# Fitting a minibinder to a fungal hydrolase-fold protein

The surface our binder covers is a patch of beta strands and loops, where charged side chains lie beside aromatic and aliphatic ones. It belongs to an alpha/beta hydrolase fold-3 domain-containing protein from Sclerotiniaceae.

Here is the target: MSAPVAKSFHMEKVDLSRPKVHTILSQLGEWLPNAKFERDGKVEKCADADLDHYCRPLFDELDIPSKISSQQVRMKYNVIRILSQEPVEFYNSIGEMDLIPILVIGGDPIISNATVDPLQNISQSLIPGTRIHITQDVKISPALYCLILVTY

And here is our starting minibinder, 70 residues long: MKTLREQFAEMLEERYPDILERFESKGMSADDVFDKFYDAIEEINENGELSQDEKFLDYAISLQEYLMFQ

Predicted complex (target, then binder):
């Protein structure tokens, strides 16, 4: 029997050496504590009317196609804030999810696969300015602001 | 002829069983989902038959978004 293939953490590296990406993430991180958030289960979801304005430079810089703004609704995004005491399970069955950590509020946030088998547990630190591609359910520990991009 | 409720339960179980399982793990049956999200189901109702196309996909995406953060 072949070993299980763990594809839950295909991490796409965002090039943090680019000053413009750092500037954009810093501007987001300075604004987000003042933005409007609403509770959505165990996280808070940004409900601020200015979210698109602050995120657009990031999408442009990361070469996310401009057709996202002019195409069908097959890509969706939001910014979430995770302040819970316990890890939050992210469910995703349809499409592919990317996580872009923006600002660590406290602790040492990690992402791990959503498994009950401790021998198959995989975890990584969430570092602002990296991009993590996810094809399976994950658990994310607090506390941070994070952009979520889902492609359907 | 199947009711909209029966059609919905069959389509959810056949096409998106993982979504149904996730709702069930939180104490919600397919009937509870139908009742909770009825307005959206009515938008994809075509003369007593639920749409089988991209509209049902859009509906399933909205269910996933509801479930995403538990």
């Amino acid at each position: 029997m072949s070993a299980p293939v763990a594809k839950s953490f295909h991490m796409e590296k965002v090039d943090l050496s680019r000053p413009k990406v750092h500037t954009i993430l810093s501007q987001l991180g300075e604004w987000l504590p003042n933005a409007k958030f609403e509770r959505d289960g165990k996280v808070e979801k940004c409900a601020d009317a200015d979210l698109d304005h602050y995120c657009r430079p990031l999408f442009d810089e990361l070469d996310i196609p401009s057709k996202i703004s002019s195409q069908q609704v097959r890509m969706k995004y939001n910014v979430i804030r995770i302040l819970s005491q316990e890890p939050v399970e992210f469910y995703n069955s349809i499409g592919e999810m990317d996580l872009i950590p923006i600002l660590v509020i406290g602790g040492d946030p990690i992402i791990s696969n959503a498994t009950v088998d401790p021998l198959q547990n995989i975890s990584q630190s969430l570092i602002p300015g990296t991009r993590i591609h996810i094809t399976q359910d994950v658990k994310i520990s607090p506390a941070l602001y994070c952009l979520i991009l889902v492609t359907y | 002829m199947k009711t909209l409720r029966e059609q919905f339960a069959e389509m959810l179980e056949e096409r998106y069983p993982d979504i149904l399982e996730r709702f069930e793990s939180k104490g919600m049956s397919a009937d509870d989902v139908f009742d909770k999200f009825y307005d959206a189901i009515e938008e994809i109702n075509e003369n007593g038959e639920l749409s089988q196309d991209e509209k049902f996909l859009d509906y399933a995406i909205s269910l996933q978004e509801y479930l995403m953060f538990q």

Every structure and outcome we will see is computed, and none is measured at the bench. Each variant makes substitutions in the working design, the best binder so far, and replaces it only if predicted to bind better.

## 1. Ile61→Gln and Gln64→Arg

We begin on the binder's fourth helix. Ile61 rests on the target's Tyr152, while Gln64 hydrogen-bonds to the target's Asn92 and the backbone of Ser93 and Ile94. The pair is likely a setback. The variant cannot be placed reliably; perhaps Gln61 is too polar, or arginine too long for that loop.

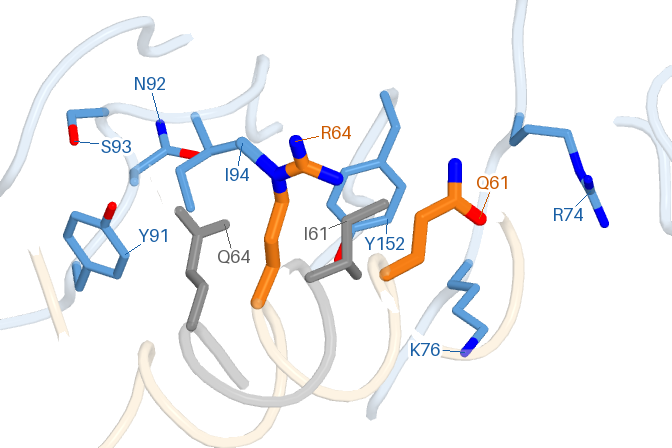
Gln64→Arg and Ile61→Gln near the target's Tyr91 to Ile94 and Tyr152, with old side chains gray, new ones orange and target residues blue. Throughout, dashed lines are the polar contacts of just the one model drawn; the discussion ignores those that don't recur across predictions.

## 2. Asp18→Ala and Gln64→Ile

Asp18, on the binder's second helix, makes a backbone hydrogen bond with the target's Tyr91, and Gln64 bonds to the same loop. This variant is predicted to bind far more loosely than the working design. No dependable pose emerges. Isoleucine has no side-chain hydrogen bonds to offer, a plausible cause, though Ala18 may contribute.

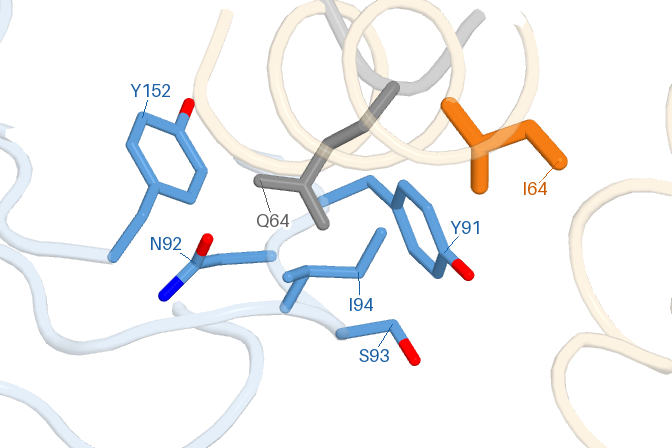
Gln64→Ile, laid onto the earlier pose, beside the target's Tyr91 to Ile94.

## 3. Ile19→Val and Met68→Ile

The binder's Ile19 touches the target's Tyr91 and Ile94. Met68 touches the target's Met97 and bonds backbone to backbone with Tyr91. Relative to the working design, these substitutions make a much poorer predicted binder. Its placement is uncertain, but both new side chains are shorter and may not reach their partners.

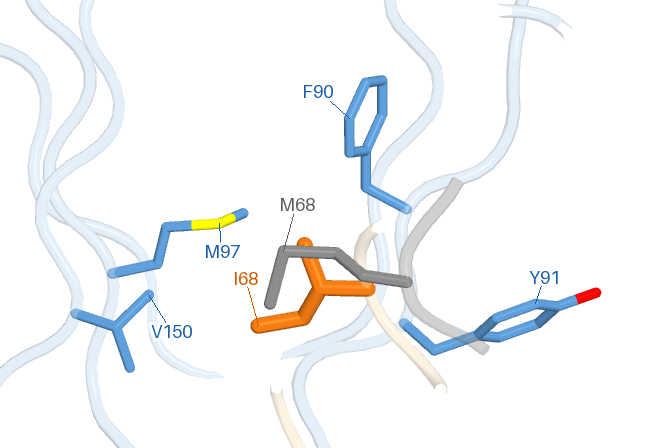
Met68→Ile near the target's Phe90, Tyr91 and Met97.

## 4. Asp58→Glu, Gln64→Ile and Met68→Leu

The binder's Asp58 forms a salt bridge with the target's Arg74, while Gln64 and Met68 hold the target's Tyr91 loop. The combination is likely a large setback, and its binding geometry is unresolved. Ile64 is a repeat suspect, but again it has company.

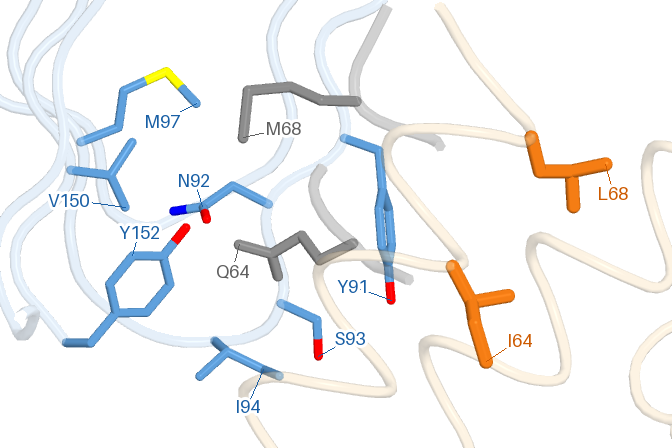
Gln64→Ile and Met68→Leu, laid onto the earlier pose, near the target's Asn92, Ile94 and Met97.

## 5. Asp18→Glu, Arg22→Gln and Leu67→Gln

All three original binder residues contact the target's Tyr91, and Arg22 also pairs with the target's Glu89 and Asp137. We get a far looser predicted binder, with no trustworthy pose. Removing a positive charge and putting a polar group against the tyrosine ring could each be costly.

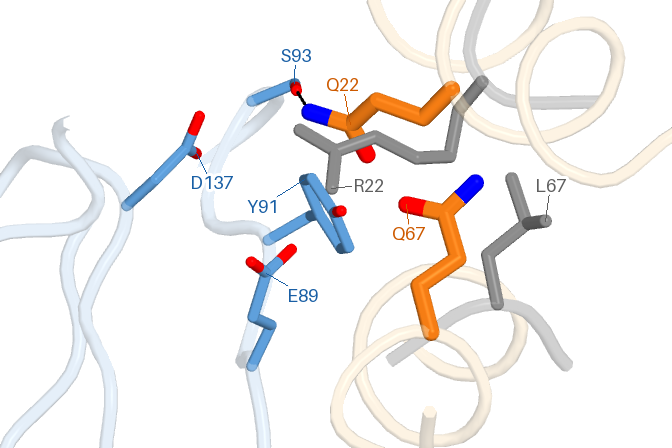
Arg22→Gln and Leu67→Gln near the target's Glu89, Tyr91 and Asp137.

## 6. Glu65→Leu and Met68→Phe

The binder's Glu65 makes a salt bridge with the target's Lys76, and Met68 meets the target's Met97 and Tyr91. These substitutions leave predicted binding about equivalent, so the working design stays.

Leu65 still leans on Lys76, while Phe68 spreads across the target's Phe90, Tyr91, Met97, Ile134 and Ile148. But the salt bridge and the backbone bond to Tyr91 disappear, as does Gln64's bond to Asn92. Added packing seems to balance lost polar contacts.

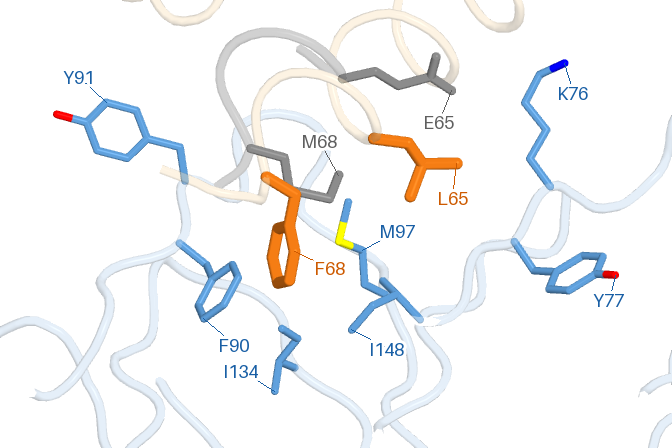
Met68→Phe and Glu65→Leu among the target's Lys76, Phe90, Met97 and Ile148.

## 7. Glu65→Met and Phe69→Tyr

Glu65, again, pairs with the target's Lys76. Phe69, just past the binder's fourth helix, nestles among target residues including Val43, Ile80 and Phe90. The pair is likely an improvement, and it becomes our working design.

Met65 lies along the target's Lys76, Tyr77 and Asn78. Tyr69 keeps most of the ring's contacts and adds a hydrogen bond to Asn78, while the binder's Leu57 and Asp58 pick up the target's Tyr152. The site plausibly suits a ring with a polar tip, though either substitution could drive the gain.

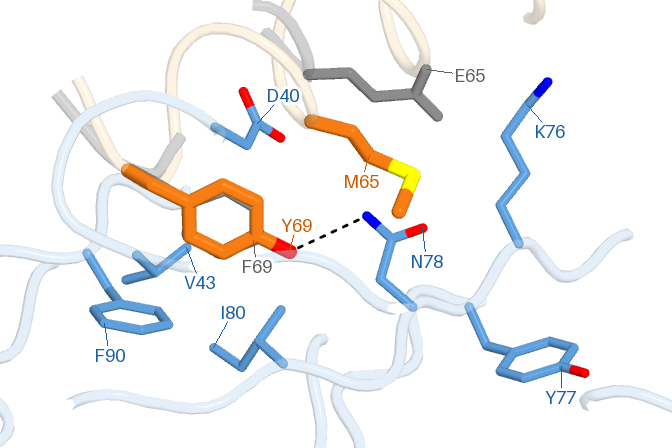
Phe69→Tyr and Glu65→Met with the target's Val43, Lys76, Asn78 and Phe90.

## 8. Glu54→Trp and Met68→Phe

The binder's Glu54 now makes a backbone hydrogen bond with the target's Arg74. Met68 touches the target's Phe90, Met97 and Ile148 and keeps its Tyr91 bond. The result is predicted to bind more loosely than the working design.

Trp54 finds no lasting partner, and Phe68 keeps the packing but again loses the backbone bond. The pose shifts, costing the binder's Tyr16, Asp18 and Gln64 contacts with the Tyr91 loop. Here the added bulk seems to buy nothing.

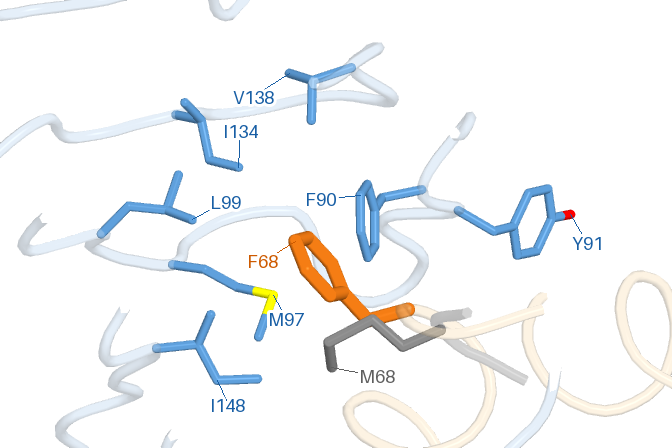
Met68→Phe among the target's Phe90, Tyr91, Met97 and Ile148.

## 9. Arg22→Tyr and Glu54→Tyr

In the working design, Arg22 lies against the target's Tyr91 and Glu54 bonds to the target's Arg74. These tyrosines make a much poorer predicted binder. We have no reliable pose to explain it, though both replace a charge near oppositely charged target residues.

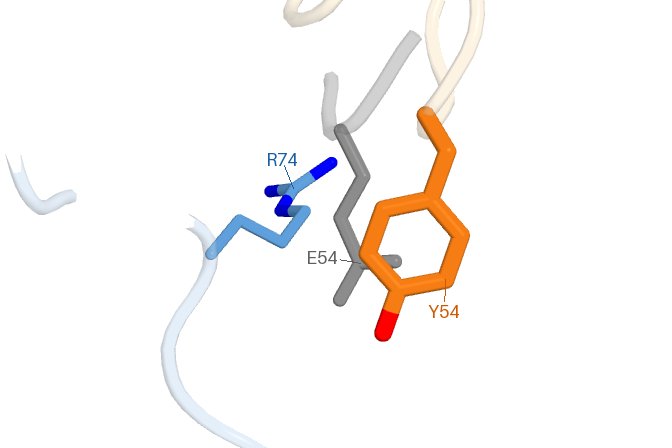
Glu54→Tyr, laid onto the earlier pose, beside the target's Arg74.

## 10. Gln64→Glu and Met65→Asp

The binder's Gln64 bonds to the target's Asn92, Ser93 and Ile94, and Met65 covers the target's Lys76 to Asn78. This pair is likely a setback.

Glu64 keeps the bonds to the loop's backbone but trades its Asn92 bond for another to Ser93. Asp65 only grazes the target, and the binder's Leu57 and Asp58 lose Tyr152. Aspartate may simply be too short here.

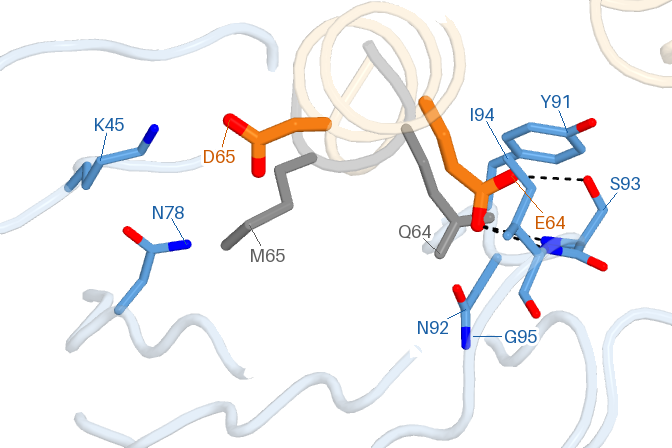
Gln64→Glu and Met65→Asp near the target's Asn78, Asn92, Ser93 and Ile94.

## 11. Tyr16→Ile, Arg22→Val and Tyr69→Ile

The binder's loop residue Tyr16 touches the target's Ile94, Arg22 touches Tyr91, and Tyr69 fills the site by Val43, Ile80 and Phe90. The variant comes out as a looser predicted binder.

Ile16 loses regular contact, though Val22 still reaches Tyr91. Ile69 gives up the target's Asp40 and Ile80, along with the hydrogen bonds to Lys42 and Asn78. Smaller side chains probably leave these surfaces underfilled.

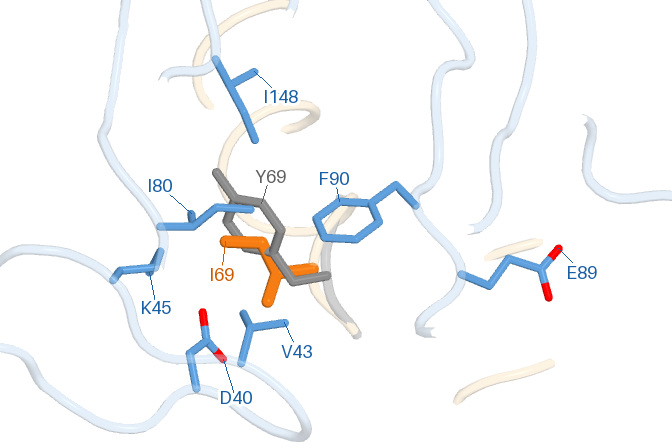
Tyr69→Ile among the target's Asp40, Val43, Ile80 and Phe90.

## 12. Glu54→Arg and Ser62→Ala

The binder's Glu54 and Ser62 hydrogen-bond to the target's Arg74 and Lys76, respectively. Relative to the working design, this pair makes a better predicted binder, so we carry both forward.

Arg54 bonds to the backbone of the target's Gln72 and Tyr152 and rests on the latter. Ala62 sits against Lys76, and the binder's Leu50 reaches Arg74. These contacts apparently outweigh placing Arg54 near Arg74's like charge, but we cannot divide the credit.

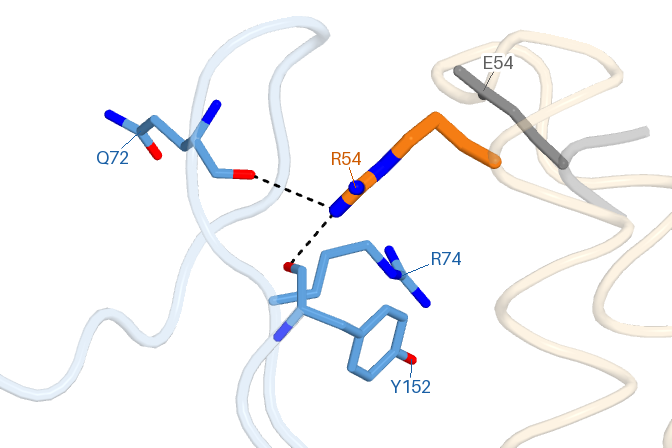
Glu54→Arg beside the target's Gln72, Arg74 and Tyr152.

## 13. Leu57→Ala and Asp58→Glu

Both original binder residues touch the target's Tyr152, and Asp58 now bridges the target's Arg74 and Lys76. The pair is likely a large setback.

Ala57 falls out of contact, while Glu58 keeps Arg74 and Tyr152 but loses Lys76. Elsewhere, the binder's Ile19 and Leu50 lose packing. Uncovering the tyrosine and breaking a salt bridge may both contribute.

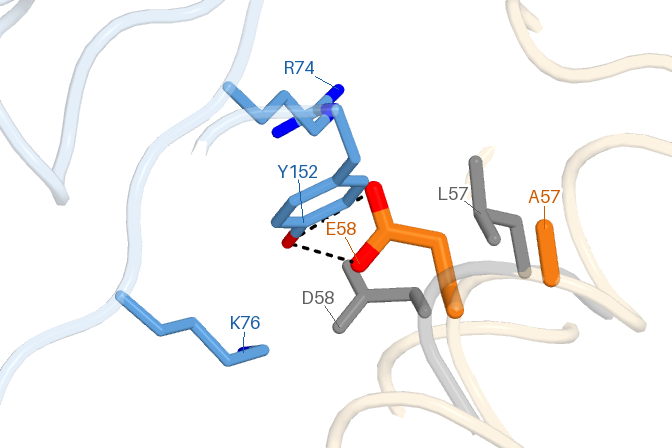
Asp58→Glu and Leu57→Ala with the target's Arg74, Lys76 and Tyr152.

## 14. Leu57→Ile and Ile61→Leu

The binder's Leu57 touches the target's Tyr152, and Ile61 sits among the target's Lys76, Ile94, Val150 and Tyr152. The variant is predicted to bind far more loosely, and cannot be positioned with confidence. Only the branching has changed, which suggests that shape matters here beyond hydrophobicity.

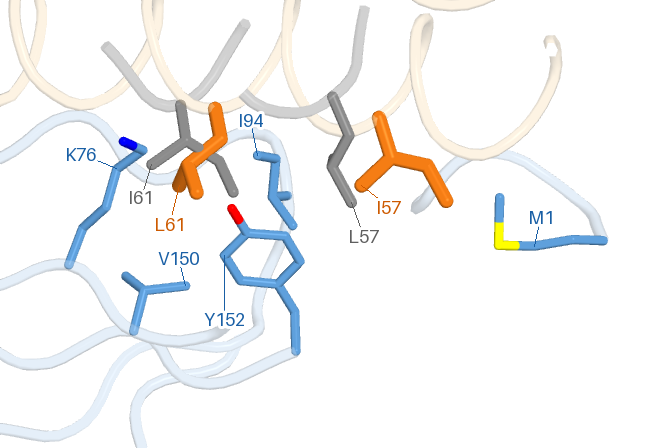
Ile61→Leu and Leu57→Ile near the target's Lys76, Ile94, Val150 and Tyr152.

## 15. Ile19→Tyr, Leu57→Trp and Leu67→Ile

The binder's Ile19 contacts the target's Tyr91 and Ile94, Leu57 meets Tyr152, and Leu67 meets Tyr91. These substitutions make a much poorer predicted binder, without a credible pose. The large rings might crowd the interface or disturb the binder's own fold.

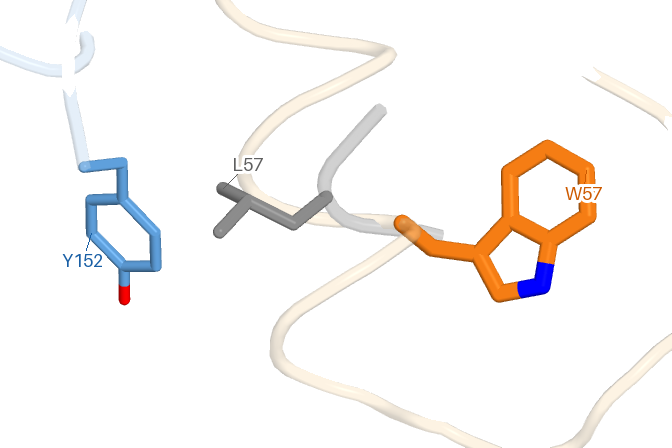
Leu57→Trp beside the target's Tyr152.

## 16. Ile61→Phe and Leu67→Trp

The binder's Ile61 fits against the target's Val150 and Tyr152, and Leu67 against Tyr91. Enlarging both is likely a major setback. The pose is again uncertain, but smaller replacements here also accompanied predicted losses, hinting at a narrow tolerance.

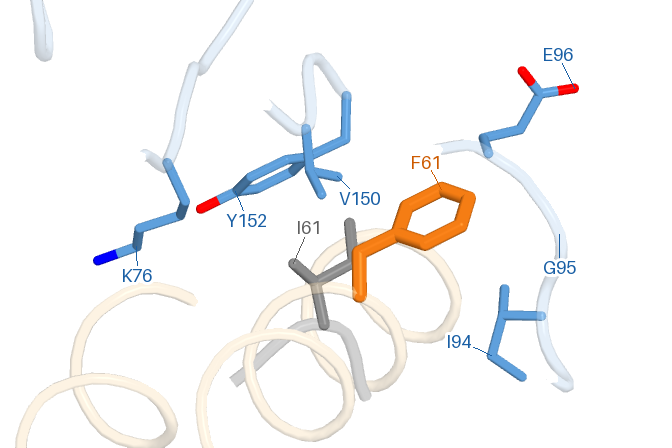
Ile61→Phe among the target's Lys76, Ile94, Val150 and Tyr152.

## 17. Asp18→Gln, Arg54→Gln and Tyr69→Ser

The binder's Asp18 bonds to the target's Tyr91, Arg54 to Gln72 and Tyr152, and Tyr69 occupies the site beside Phe90. We get a looser predicted binder than the working design.

Gln18 keeps its bond and adds contact with the target's Ser93. Gln54 disengages, and Ser69 retains only Val43. The vacated aromatic site is a likely cause, since a hydroxyl alone cannot fill it.

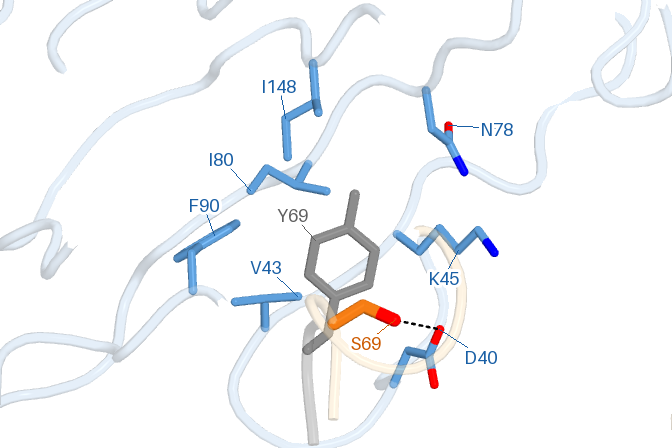
Tyr69→Ser among the target's Val43, Asn78, Ile80 and Phe90.

## 18. Arg54→Glu, Met65→Glu and Met68→Arg

The binder's Arg54 bonds to the target's Gln72 and Tyr152, Met65 lies along Lys76 to Asn78, and Met68 touches Phe90, Met97 and Ile148. Together, these substitutions make a better predicted binder, which becomes the working design.

Glu54 only brushes the target's Arg74, while Glu65 bonds to Tyr152. Arg68 hydrogen-bonds to the target's Tyr91 backbone, Asn92 and Tyr152, and lies against Met97 and Val150. The binder's Gln64 also gains a bond to Tyr152. Arginine's greasy stem and polar tip plausibly suit this mixed surface, although its effect is not isolated.

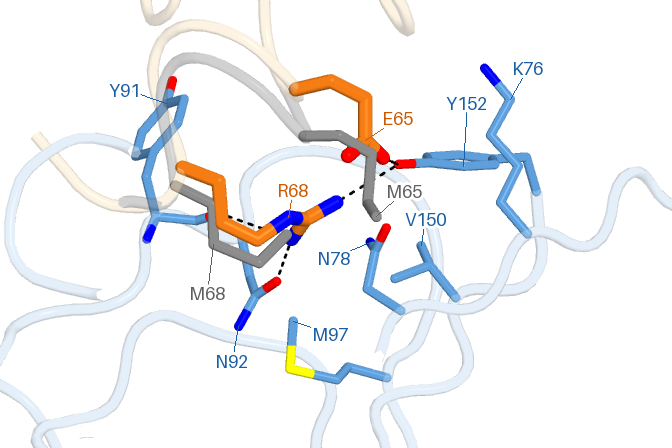
Met68→Arg and Met65→Glu with the target's Tyr91, Asn92, Met97 and Tyr152.

## What this target wants

Variant 18 is our best design overall: MKTLREQFAEMLEERYPDILERFESKGMSADDVFDKFYDAIEEINENGELSQDEKFLDYAIALQEYLRYQ

It is predicted to bind far better than the start, with a confidently modelled interface. Both glutamates have returned, leaving Ser62→Ala, Met68→Arg and Phe69→Tyr as the net changes.

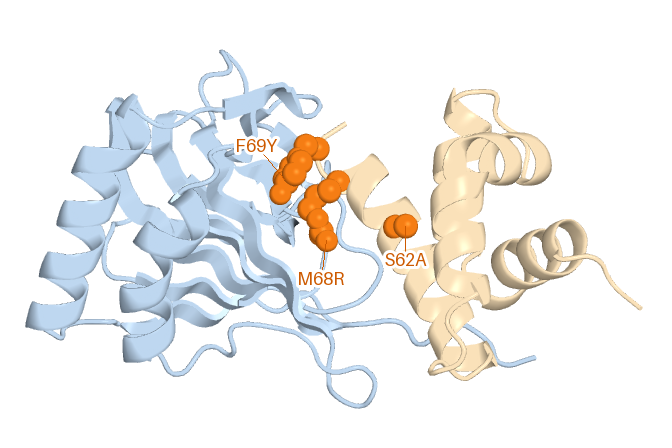
The final complex, with the target pale blue, the binder pale orange and side chains that differ from the start as orange spheres.

Because substitutions always came in groups, the lessons for single positions are inferences. The predictions favor a binder that surrounds the target's Tyr91 with Asp18, Ile19, Arg22 and Leu67, with Arg22 also pairing with Asp137 and Tyr16 covering Ile94. They favor Gln64 for hydrogen bonds to that loop's backbone, and a long side chain at binder position 68, best of all arginine among those tried.

Binder position 69 appears to need an aromatic ring against the target's Val43, Ile80 and Phe90. Near the target's Arg74, Lys76 and Tyr152, the predictions favor Leu57, Ile61 and the short acid Asp58. Binder positions 54 and 65 are more permissive, accepting glutamate or arginine at 54 and glutamate, methionine or leucine at 65.

The predictions argue against shrinking 69, putting isoleucine at 64, or adding large rings at 54, 57, 61 or 67. Above all, they discourage reshaping the binder's Leu57 and Ile61, where even swapping isomers brings a large predicted loss.